Designing a minibinder against a streptococcal SnoaL-like protein

The target is a SnoaL-like domain-containing protein from Streptococcus.

Target sequence: MTILEHYFYLSDLAVTDKRSLQKLCCLFKDDAIIEANDGHRYSGRREIDSFFTEFFSRNAETRHLYDIRELSDTVQQANWGVVCRRKNGAYIALTGTDIAEVEDGKISHLTITSNN

Starting binder sequence: MKEEKLEKKGINFRKVFKEAKRKGEWKIAWKLVKDIAEIIKKGGDSEKDQEKILRRVVLFWAIPSGGLSEEEIKELYKKLKKE

Predicted complex (target, then binder):
């Protein structure tokens, strides 16, 4: 299982399972950077953990689809789609692309782009 | 043995076998995500639009359950397109 496969698998579980959320966060290096689709940059352990905690707090259920390509030994790309049921009952559906740089078996940089 | 060889190459045989059986289902799941996203993008506020979204979400959630055959999923998707 590639690291981005792990990322998406844990992402669907993290909505309802704190252990899976912690495992998802641990896929990232302590000094990793996330460039989110909102234009914000999250750097380091605290900001990354907060990013995922806040991201998943709004959802009741989520299901990702993904096609992952290893562009090199250190770079993976995912084309993804997601359907979320928010806690307020609303549905969200998005597609997008992630690019992950990998160092020492962990994500060092993640760029998230939404196709909305 | 064959499964073991594939796992040693970083391929989970059981996962690959499931995905091969469900290639058509995976394609429809992708179409459903895009269809739902488009309805929402165009507003999606009317009662008719909400019914369209819900019907597509129900099918999308049903696909990974394994309770429907690929052919049943294709037929259900065709019915959705007739709306």
């Amino acid at each position: 299982m590639t690291i981005l496969e792990h990322y998406f698998y844990l992402s669907d579980l993290a909505v309802t399972d704190k252990r899976s959320l912690q495992k998802l966060c641990c896929l990232f290096k302590d000094d990793a950077i996330i460039e989110a689709n909102d234009g914000h940059r999250y750097s380091g352990r605290r900001e990354i953990d907060s990013f995922f905690t806040e991201f998943f707090s709004r959802n009741a259920e989520t299901r990702h689809l993904y096609d992952i390509r290893e562009l090199s030994d250190t770079v993976q790309q995912a084309n993804w789609g997601v359907v979320c049921r928010r806690k307020n009952g609303a549905y969200i559906a998005l597609t997008g692309t992630d690019i992950a740089e990998v160092e020492d078996g962990k994500i060092s940089h993640l760029t998230i782009t939404s196709n909305n | 043995m064959k499964e073991e060889k594939l796992e040693k190459k970083g391929i989970n045989f059981r996962k690959v076998f499931k995905e091969a059986k469900r290639k058509g289902e995976w394609k429809i799941a992708w179409k459903l995500v895009k269809d739902i996203a488009e309805i929402i993008k165009k507003g999606g506020d009317s009662e008719k639009d909400q019914e369209k979204i819900l019907r597509r979400v129900v099918l999308f959630w049903a696909i990974p359950s394994g309770g429907l055959s690929e052919e049943e999923i294709k037929e259900l998707y065709k019915k959705l397109k007739k709306e």

All structures and outcomes here are computed predictions, and none has been checked by experiment.

We begin with K15→H + I36→F in the binder. K15, in helix 1, has no stable target contact, while I36, in helix 2, rests on target A93. Predicted affinity is much lower, so the starting design remains the baseline. F36 reaches target V83 as well as A93, and H15 stays uninvolved. The ring may be too bulky here, though the contacts do not show why the design suffers.

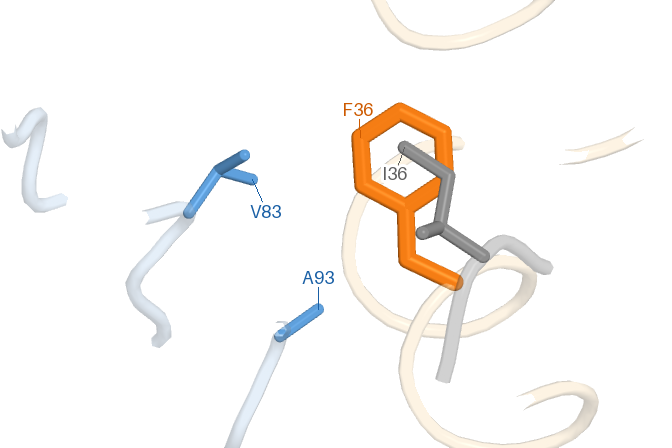
I36→F beside target V83 and A93, with the old side chain gray, the new one orange and target residues blue. Here and below, any dashes link polar atoms that lie close in one sampled model; the text goes by what most predictions agree on, which may be fewer bonds.

Next comes I53→V + V57→L, at two helix 3 positions that lean on target Y91. The variant is far inferior by the score. The shorter V53 loses Y91, while L57 keeps it and adds target V83. Extra length at one position apparently cannot replace the cover lost at the other.

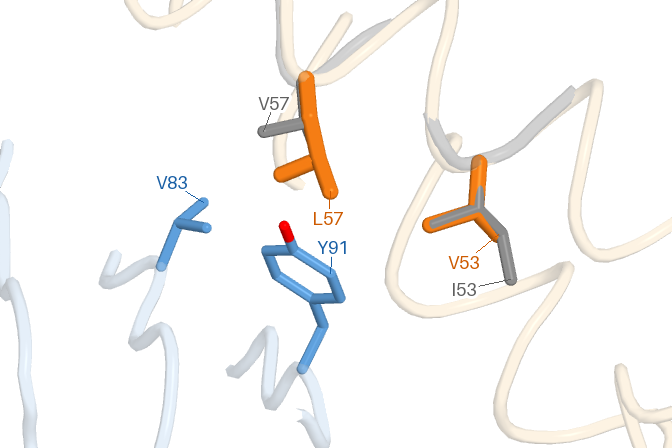
V57→L and I53→V with target V83 and Y91.

The third step is W30→Q + W61→E. Binder W30 lies across target L65, Y66, N79, W80 and G81; binder W61 touches target V83 and hydrogen-bonds to target E61. Predicted affinity drops sharply, and no reliable binding arrangement emerges. Both mutations trade a large ring for a polar group, and the new glutamate may also repel target E61.

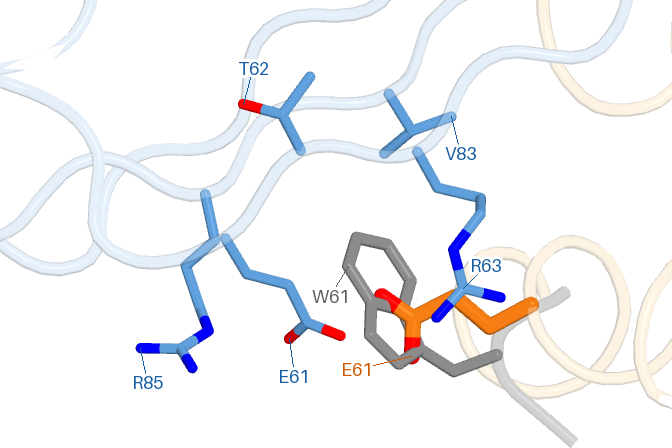
W61→E near target E61, R63, V83 and R85.

K15→R + F60→M pairs the noncontacting K15 with F60, which sits in helix 3 against target R63, L65 and V83. By the score, this is far inferior. M60 keeps the same partners and R15 finds none, so the contacts explain little. Flexible methionine may fill the site less well than a flat ring.

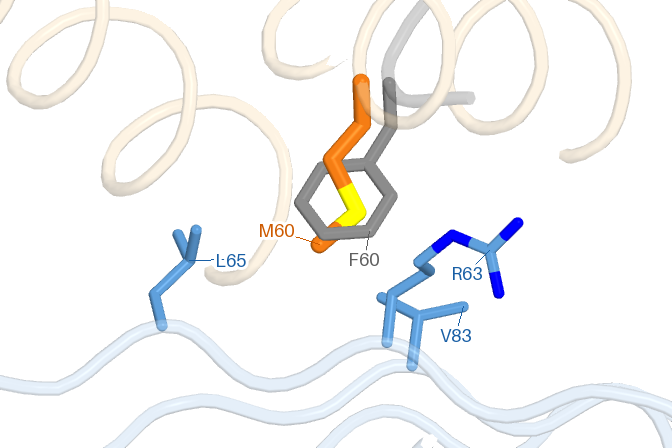
F60→M with target R63, L65 and V83.

I53→M + F60→L alters one residue facing target Y91 and another facing target R63, L65 and V83. Predicted affinity is lower. The binder shifts, M53 still meets Y91, and L60 retains only V83. Leucine seems too short to span the phenylalanine's site.

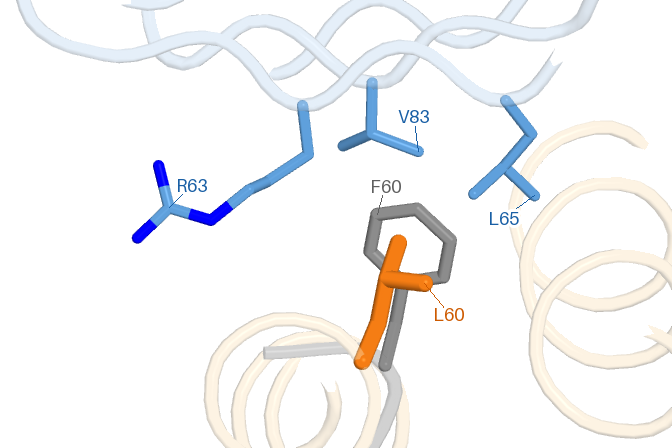
F60→L with target R63, L65 and V83.

In L54→M + F60→L, the same mutation at F60 accompanies one at L54, another neighbor of target Y91. This too is inferior to the baseline. M54 preserves its contact, while L60 again lets go of target R63 and L65. The repetition points toward F60→L as the cause, although it is never tested alone.

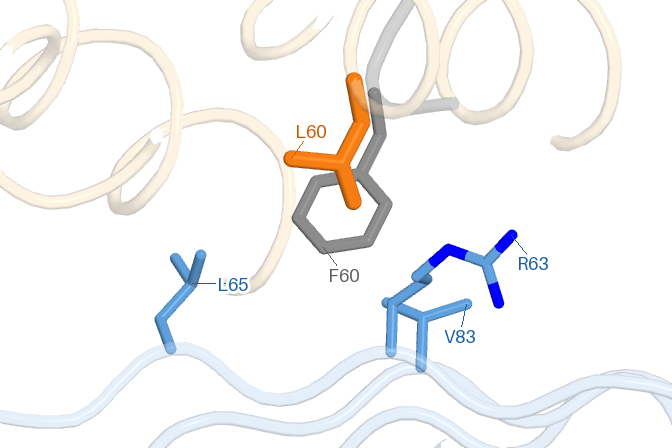
F60→L, from the pairing with L54→M, beside target R63, L65 and V83.

K15→L + I36→P revisits the free K15 and the residue resting on target A93. Predicted affinity falls. P36 still touches A93, but the binder moves and its I53 leaves target Y91. Proline lacks a backbone NH and may distort helix 2.

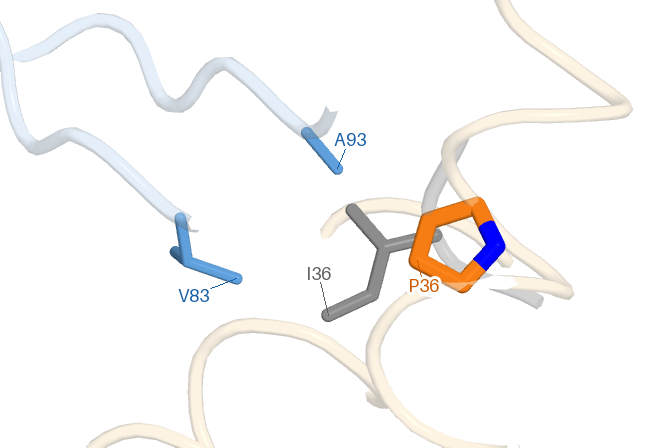
I36→P with target V83 and A93.

Now take G10→L + K34→Y. G10, in helix 1, makes no lasting contact, and K34, in helix 2, only grazes target T95. The result is far inferior by the score, and the binder cannot be placed with confidence. Tyrosine might crowd the target's strand, but this step cannot separate the two mutations.

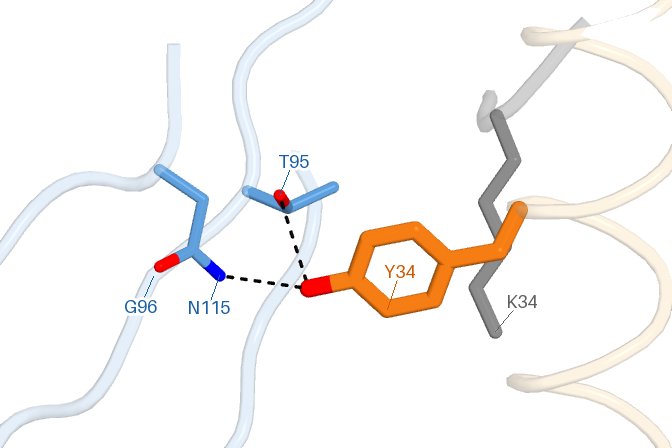
K34→Y near target T95, G96 and N115.

F13→Q + W30→M replaces two aromatics: F13, in helix 1, without a steady partner, and W30, spread over target L65, Y66 and N79 to G81. Predicted affinity is higher, and this design becomes the baseline. Q13 makes no stable contact, and M30 keeps target L65, W80 and G81. The binder resettles, its W26 gaining target D67 and N79 and its V33 gaining A93. A slimmer, still hydrophobic residue 30 may let helix 2 seat better, though Q13 could also contribute.

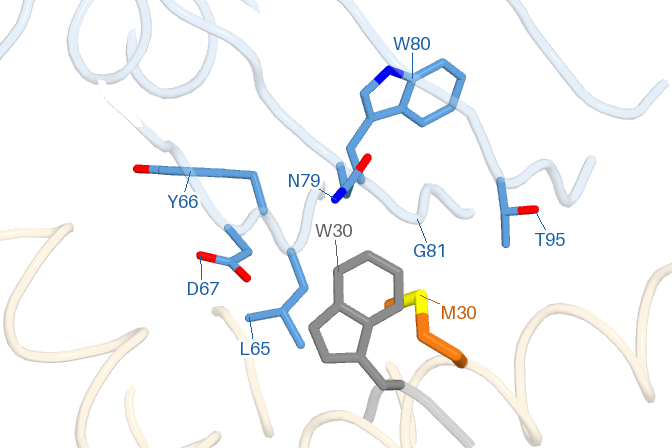
W30→M with target L65, Y66, D67, N79, W80, G81 and T95.

On this new baseline we try K9→Q + P64→V. Binder K9 has no regular partner, and P64, in helix 3, touches target R63 and H64. Predicted affinity is essentially unchanged, so neither mutation is kept. V64 holds only R63, and gains and losses elsewhere appear to cancel.

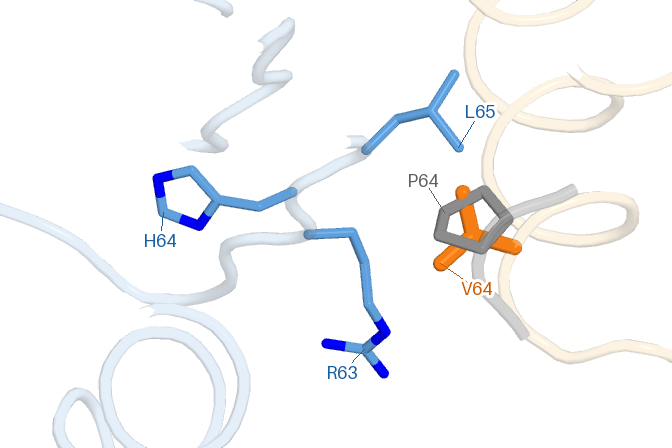
P64→V with target R63, H64 and L65.

R14→K + F60→S follows. R14, in helix 1, is not steadily engaged, while F60 now lies on target L65, V82 and V83. The design is far inferior by the score and has no dependable docked position. Small, polar serine probably leaves this hydrophobic patch uncovered, consistent with the other replacements of F60.

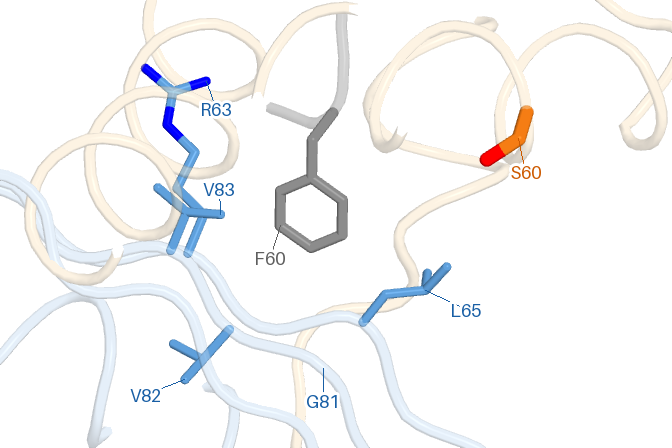
F60→S, overlaid on the baseline's pose, with target R63, L65, G81, V82 and V83.

In A29→Y + S65→F, binder A29 in helix 2 just brushes target L65, and binder S65 in helix 3 hydrogen-bonds to target R63. Predicted affinity is much lower. Y29 settles against L65, but F65 cannot make the hydrogen bond and scarcely reaches R63. Binder W26, V57 and F60 each lose a partner, suggesting that the added bulk disturbs the fit.

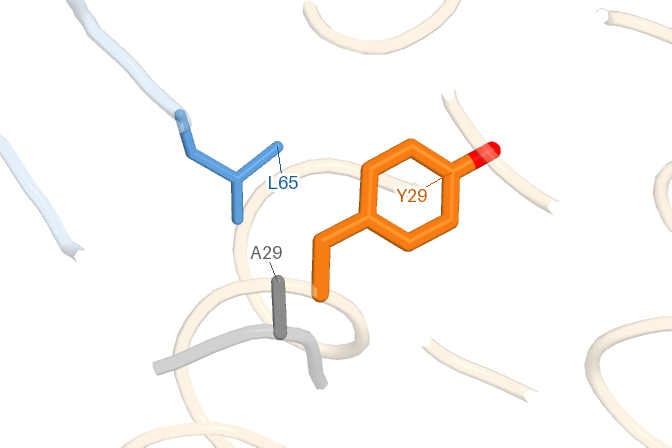
A29→Y beside target L65.

G10→L + P64→V recombines two earlier mutations, at the noncontacting G10 and at P64, which touches target R63 and H64. The design is superior by the score and becomes the baseline. Binder L10 nestles against target M1, E5, H6 and Y9, binder L6 joins in on target Y9 and L10, and V64 meets target R63 and L65.

Leucine favors a helix more than glycine does and supplies a hydrophobic surface, which plausibly brings helix 1 onto the target's first helix. Since P64→V appeared in a neutral pair, G10→L is the likelier contributor, and K34→Y the likelier problem in their earlier pairing. Neither inference is proven.

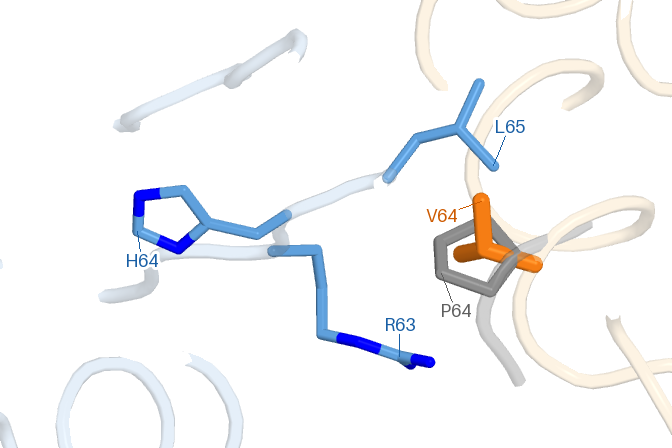
P64→V, from the pairing with G10→L, beside target R63, H64 and L65.

With both mutations retained, we test L6→I + W61→F. Binder L6 lies on target Y9 and L10, and W61 on target E61 and R63. Predicted affinity is lower. F61 keeps its partners and adds target V83, but I6 disengages, and the hydrogen bond from binder S65 to target R63 disappears. Isoleucine's branch near the backbone may suit this helical contact poorly.

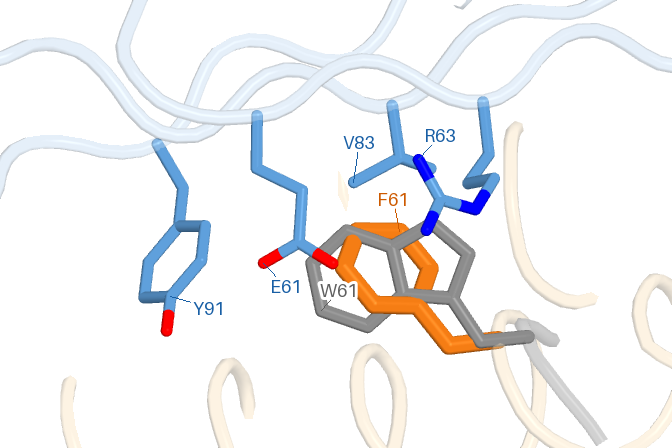
W61→F with target E61, R63, V83 and Y91.

Consider K9→Q + R14→L. In this baseline, binder K9 touches target Y9, and R14 touches target M1 and forms a salt bridge with target E5. The variant is far inferior by the score. Neither new residue holds a contact, the binder shifts, and its L6 comes away too. Losing the charge pair may loosen helix 1. K9→Q appeared harmless earlier, but K9 then had no contact to lose.

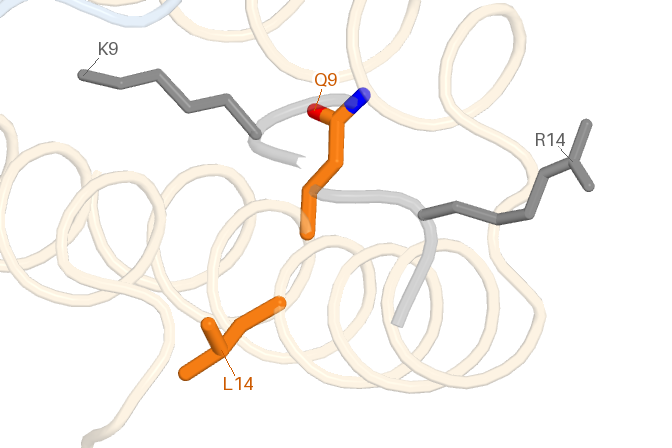
R14→L and K9→Q, with the old binder overlaid on the new pose and no target residue near enough to draw.

Q13→Y + F17→V also changes helix 1, where Q13 meets target Y9 and F17 covers target L65 and Y66. Predicted affinity is far lower. Y13 keeps Y9 and adds a hydrogen bond to target D12, but V17 loses L65, and binder I11 leaves target M1. The new bond apparently cannot offset the lost hydrophobic packing.

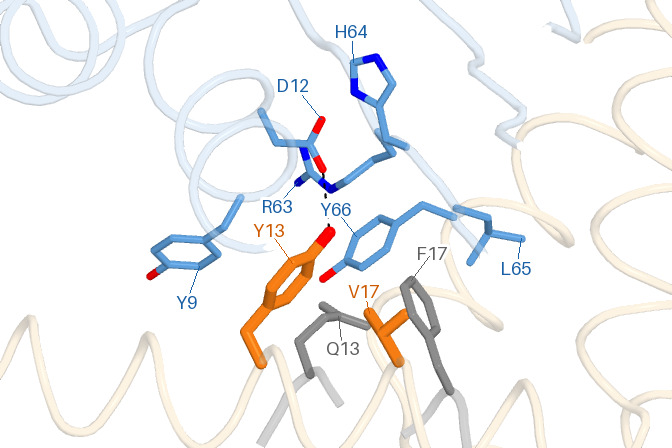
Q13→Y and F17→V with target Y9, D12, L65 and Y66.

The best design overall carries G10→L + F13→Q + W30→M + P64→V. It is far superior to the start by the score, and its interface is predicted with confidence.

Final binder sequence: MKEEKLEKKLINQRKVFKEAKRKGEWKIAMKLVKDIAEIIKKGGDSEKDQEKILRRVVLFWAIVSGGLSEEEIKELYKKLKKE

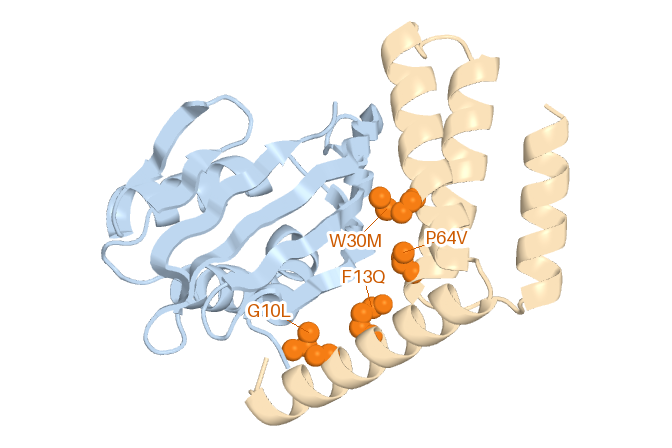
The final complex, with the target pale blue, the binder pale orange and the mutated side chains as orange spheres.

The predictions favor a binder that covers two regions of this target. On the target's strands, they favor an aromatic F60 over L65 and V83, with binder F17 and W26 also on L65 and a flexible, hydrophobic M30 on W80 and G81. Aliphatic binder residues suit the rest: V33, I36 and A37 at target A93, and I40, I53 and V57 at target Y91. Binder W61 and V64 lie against target R63, which also hydrogen-bonds to the small S65.

At the target's first helix, the predictions favor binder leucines 6 and 10 around target Y9, with binder K9 and Q13 alongside and the positive R14 opposite target E5.

They disfavor designs that shrink F17, I53 or F60, put rings at binder positions 29, 34, 36 or 65, place proline at 36, or make both 30 and 61 polar. Because every step combines two mutations, these single-position preferences remain inferences.